Fitting a nanobody to a staphylococcal sensor kinase domain

How does a protein grip a surface where oily side chains lie among charged ones? Burying the first is favorable, but burying the second costs energy unless a partner replaces the lost water. That is the problem posed by our target, the NatK-like C-terminal domain of a Staphylococcus sensor histidine kinase. However reasonable they look, all the structures and binding effects here are computed, not measured.

Target: MVPLKDSIQTNSFKINGIERLKIRELKGLLTTKIIQAQENKIRVSVEVPDEIDHISINMIDLSRMVGIILDNAIEASLEIEDPLIQIGFMKEENSVVIIIMNKCAKDIPKVHELFQESFSTKGNNRGLGLSTLKEISESKDNVLLDTVIENHYFIQKLEIINTNRKE

Starting nanobody: EVQLVESGGGLVQPGGSLRLSCAASGRTLNVQEMGWFRQAPGKGRELVASISWRDGSTYYPDSVEGRFTISRDNAKRMVYLQMNSLRAEDTAVYYCAALAIWTPRDRTLYWGQGTQVTVSS

This is the structural model for those sequences.
């Protein structure tokens, strides 16, 4: 049986430095989602410029957040021509920044149309979600999630600020 | 959580002008759009202006007929509504609103408490 690393198709658009991600669980999740994207003819670009061996968040929560973001990027990419997902892991002085962006459909809903879909209570009122990015990110003081929709790209920037070990 | 605080409402004569302000605070990183809604007695809330937080593009329904102008100051986290040529039918509670997008399907709409605008002789 070929090793998991060898099972990643080398015909991906660009995969630079995925080996520098030294967190097994996260690397495994990323590999699984890349294969899923490739099976759906989605081009994937990965950048990991610096070695990353620790991120200050428990792995269950991080995997849920990253998994949700990647699943949404893949789902959105099924609707467009020539889709691309770009993934970056950036080591900063006091944080790790994970950036995931995908091309959006050309006819992105107008913002006033989104206002018309109002369910009109404060906060998240879906009532059905098992977990959401909002809930997880707001439960942790060292997690910042920034969502940008710009120039036909959907961009999610997840910043995990370094913390000291707790007792 | 996002908190929105409106100010600038009041009593104004027909043909007059009024400027509303909305201050946003809290975790505003995911806010994509802000806007103003109004609710006249016995009616539902209706959008009167919105502005993109990122690029400043605006939207106005036909009902305001070019009389209202929305603007923003991202550094101060402020949104303004300039209302000119006011008419009795503009009398309403005006609400600031902010739309946060977490995923394509997971959205949160935040509301301010509202500010009364009364256009009367």

Numbering runs sequentially along each chain, without an antibody scheme. Substitutions are always in the binder, and each mutant is built on and compared with the current lead, initially the starting nanobody.

Problem. What happens with R105Y, in CDR3?

Solution. Predicted binding is about unchanged, and the current lead stays. Arginine forms a salt bridge with target E75 and a hydrogen bond to the backbone of target R126. Tyrosine instead rests against target E75 and A76, so packing may make up for the lost polar bonds.

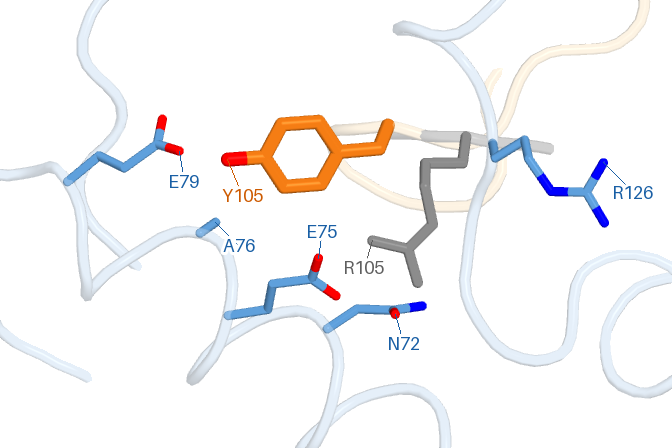
R105Y near target E75, A76 and R126, with the old side chain gray, the new one orange and target residues blue. Throughout, dashed lines are the polar contacts of just the one model drawn; the text counts only contacts that most of the models share.

Problem. What does Y110F do at the end of CDR3?

Solution. It brings a predicted loss. Tyrosine only grazes target K134 and E138, yet without its hydroxyl the mutant has no reliable modelled placement. Such light contacts do not explain the result.

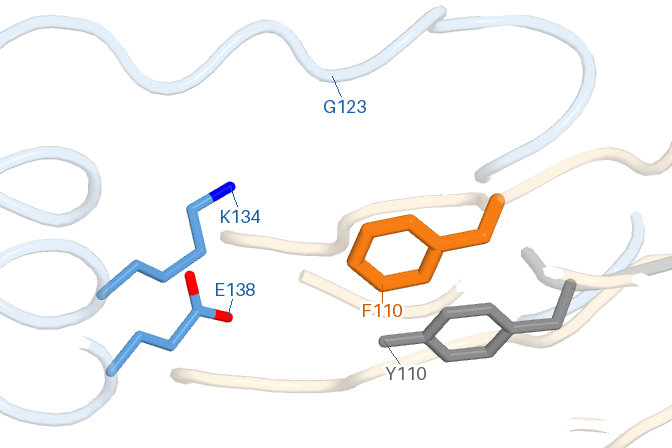
Y110F near target K134 and E138.

Problem. How does W102D, in the middle of CDR3, fare?

Solution. A loss is predicted. Tryptophan lies against target K134 and L145, while its backbone bonds to target Q156. The mutant cannot be placed with confidence, but a small, charged aspartate probably cannot replace that broad ring.

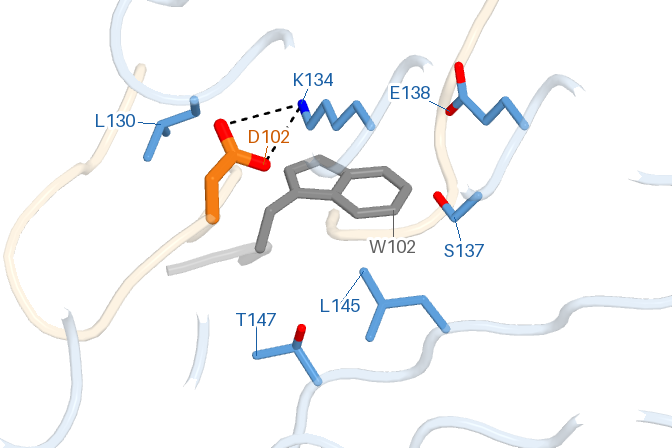
W102D near target K134, E138 and L145.

Problem. What follows from P104L, also in CDR3?

Solution. The result is a predicted gain, and this mutant becomes the current lead. Proline touches target F154, whereas leucine reaches both F154 and I108, plausibly burying more hydrophobic surface. Elsewhere, binder L47 meets target F115, and binder R107 gains a hydrogen bond to target S118.

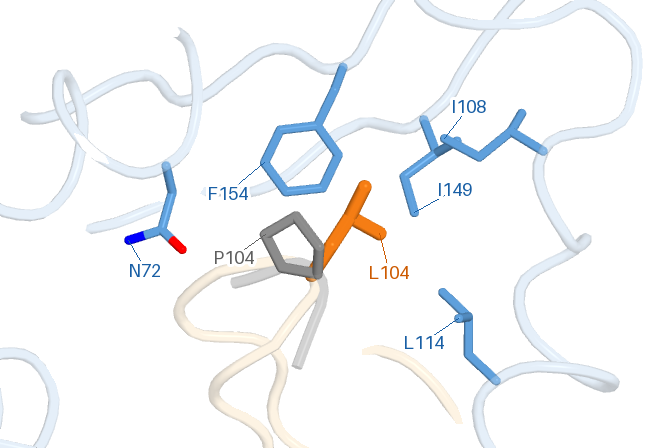
P104L near target I108 and F154.

Problem. How does CDR3 respond to R107W?

Solution. With a predicted loss. Arginine makes a salt bridge with target E117 and hydrogen bonds to target S118 and the L114 backbone. Tryptophan merely leans on L114 and S118, which seems a poor exchange for those polar bonds.

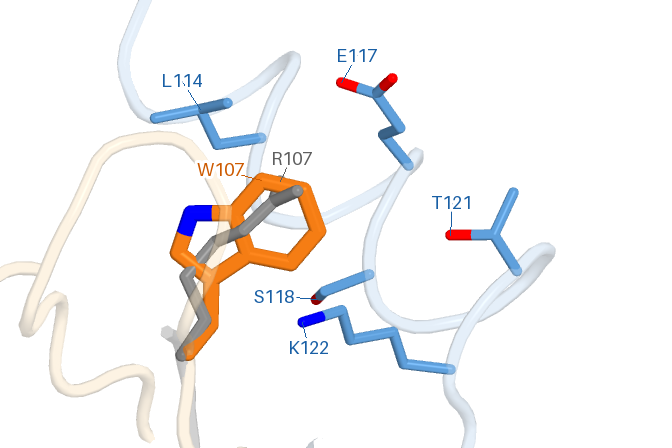
R107W near target L114, E117 and S118.

Problem. What comes of S50R, in CDR2?

Solution. This is a predicted loss. Serine sits against target F115. Arginine touches target H112 as well, but binder L47 loses its contact with F115. The long, charged side chain may crowd its neighbors.

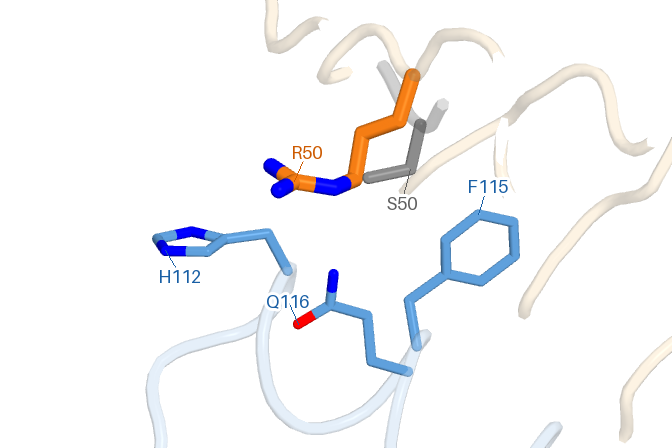
S50R near target H112 and F115.

Problem. What about W102E+R107F, both in CDR3?

Solution. The predicted loss is large. In the current lead, W102 contacts target L133, K134, E138 and L145, and R107 makes the polar bonds just described. The mutant has no trustworthy modelled position, and we cannot divide the blame between its substitutions.

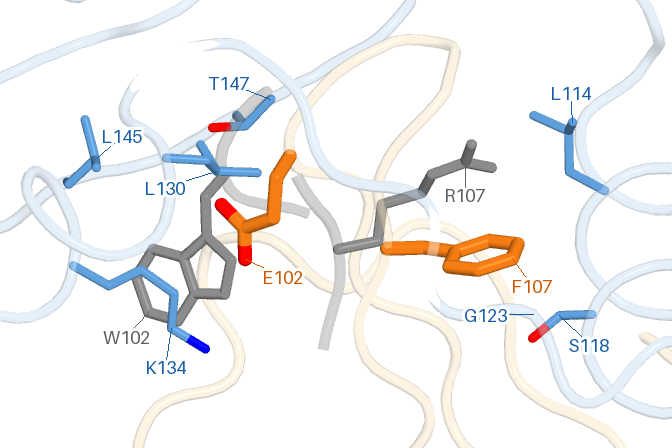
W102E+R107F near target L114, S118, K134 and L145.

Problem. What is the effect of A97I, at the base of CDR3?

Solution. A large predicted gain makes this the current lead. Alanine touches target F115, whereas isoleucine meets target V111, and the whole binder shifts. Binder E33 leaves F115 for target K110 and the V111 backbone. Binder F37 gains V111 and, like binder R45, loses target F119. The branched side chain may favor a better seating of the entire interface.

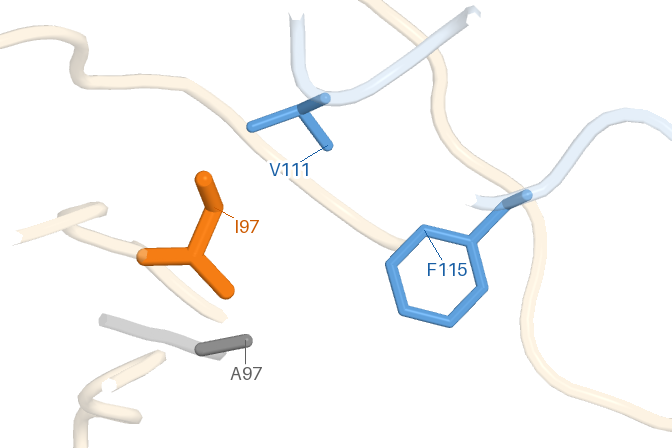
A97I near target V111 and F115.

Problem. Where does W102Y take us?

Solution. To a large predicted loss. Tryptophan now covers target S131, K134, E138 and L145. Tyrosine keeps the backbone bond to target Q156 and adds a hydrogen bond to E138, but packs only against K134. Binder L99 and R107 also lose their packing with target L114. The new bond apparently cannot repay the lost coverage.

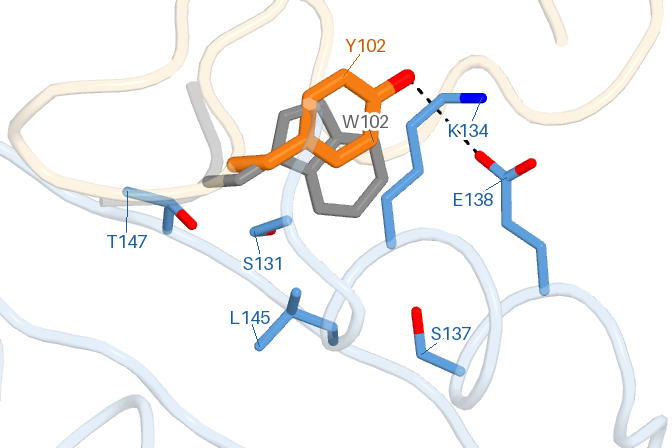
W102Y near target S131, K134, E138 and L145.

Problem. What does R27E do in CDR1?

Solution. It produces a large predicted loss. Arginine lies against target E138 and donates hydrogen bonds to the backbone of target S137, K140 and V143. Glutamate makes a hydrogen bond to S137, but cannot donate to backbone carbonyls and brings negative charge close to E138. Both effects probably hurt.

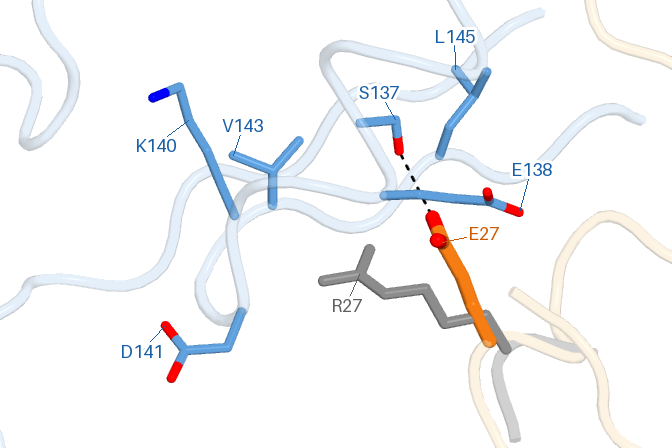
R27E near target S137, E138, K140 and V143.

Problem. How does L29G+R54Y, spanning CDR1 and CDR2, compare?

Solution. The pair gives a predicted gain and becomes the current lead. Leucine's packing against target L144 and D146 gives way to a hydrogen bond between the backbones of glycine and target T147. Position 54 trades a salt bridge with target D146 and contact with V148 for tyrosine packing against target K110 and I149. Binder D55 gains a salt bridge to K110, while binder F37 and I97 lose touch with target V111. Glycine may let CDR1 approach the strand more closely, but neither substitution can be credited alone.

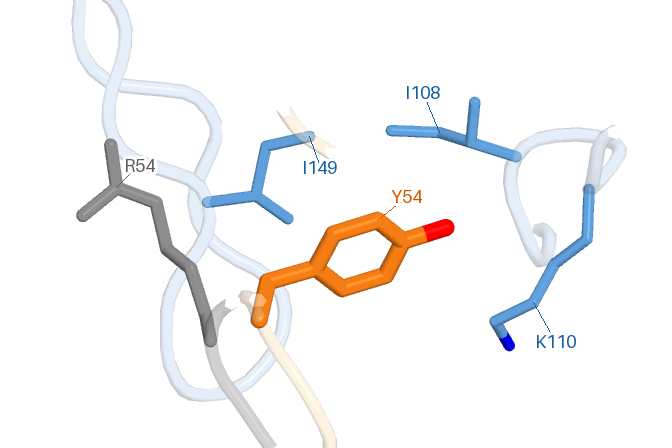
R54Y near target I108, K110 and I149, with the old binder laid onto the new pose.

Problem. What does S50R do in this setting?

Solution. Again there is a predicted loss. Serine now only brushes target V111 and H112. Arginine packs against target K110 and V111 and hydrogen bonds to H112, but binder Y54 loses K110, and binder R107 loses its bond to the target R126 backbone. As before, the extra bulk may disturb existing contacts.

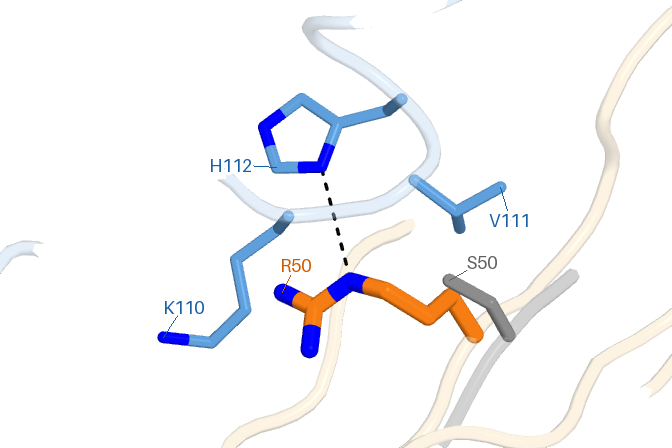
S50R near target K110, V111 and H112.

Problem. What results from T103S+R107S, in CDR3?

Solution. A loss is predicted for the pair. Position 103 keeps its contact with target N72. Position 107 retains a backbone bond to target G127 and adds one to G129, but gives up target L114 and the bond to the R126 backbone. Binder L104 also loses its backbone bond to N72. Removing arginine may again be costly, though this mutant does not isolate it.

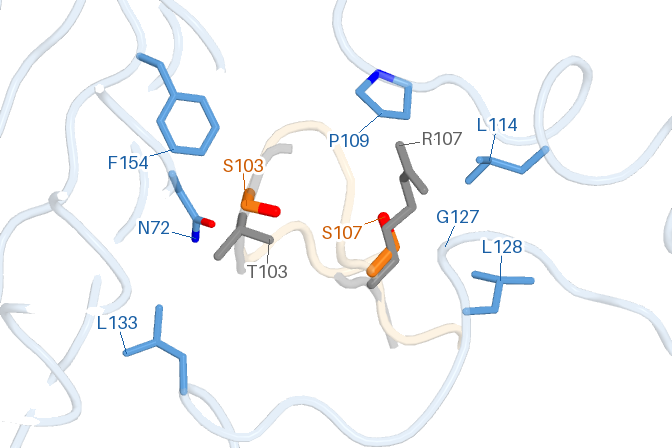
T103S+R107S near target N72, L114 and G127.

Problem. How does R27Y fare in CDR1?

Solution. The outcome is a predicted loss. Tyrosine turns toward target L144 and L145, bonding to the L145 backbone and abandoning arginine's bonds to target S137, K140 and V143. Binder E1 also loses its salt bridge to target K134. Since this replacement is neutral, charge repulsion is unlikely to be the whole story at position 27.

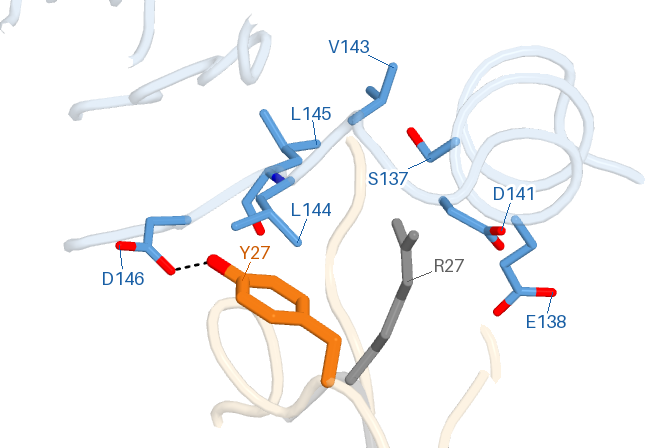
R27Y near target S137, V143, L144 and L145.

Problem. What happens with W102F?

Solution. The predicted loss is large. Phenylalanine keeps target K134 and the backbone bond to Q156, but loses tryptophan's contacts with target S131 and L145. Binder R107 also lets go of target R126 and G127. As with tyrosine, a single ring seems too small for this surface.

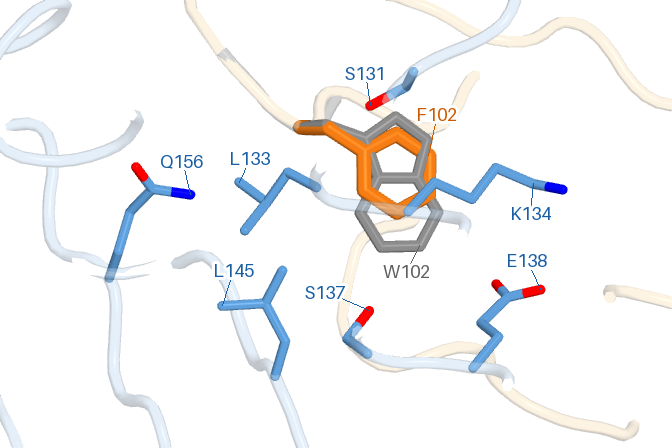
W102F near target S131, K134, L145 and Q156.

The best design overall carries L29G+R54Y+A97I+P104L. It shows a large predicted gain over the start, and its interface is modelled with confidence.

Final nanobody: EVQLVESGGGLVQPGGSLRLSCAASGRTGNVQEMGWFRQAPGKGRELVASISWYDGSTYYPDSVEGRFTISRDNAKRMVYLQMNSLRAEDTAVYYCIALAIWTLRDRTLYWGQGTQVTVSS

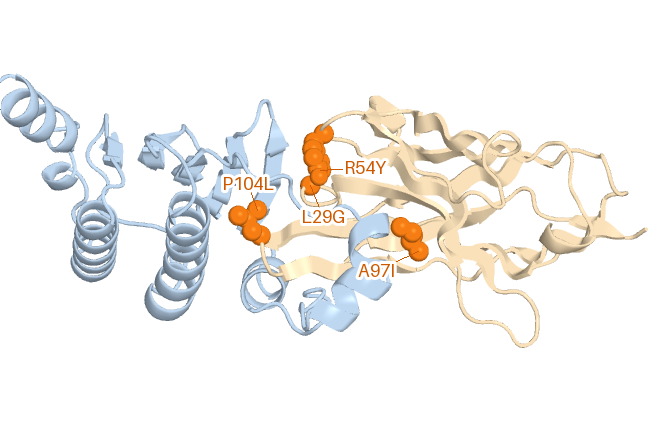
The final complex, with the target pale blue, the binder pale orange and side chains that differ from the start as orange spheres.

What does this target want? The predictions favor tryptophan at binder position 102, spanning target S131, K134 and L145, and arginine at 27, bonding to the target backbone around E138. They favor leucine at 104, against target I108 and F154, and isoleucine at 97, perhaps for how it seats the binder, since its contact with target V111 does not persist. Glycine at 29 and tyrosine at 54 are favored as a pair, beside target T147 and against target K110 and I149, respectively. Arginine remains preferred at 107 and tyrosine at 110, while 105 accepts either. The predictions discourage acids or smaller rings at 102, glutamate or tyrosine at 27, and arginine in place of the small serine at 50.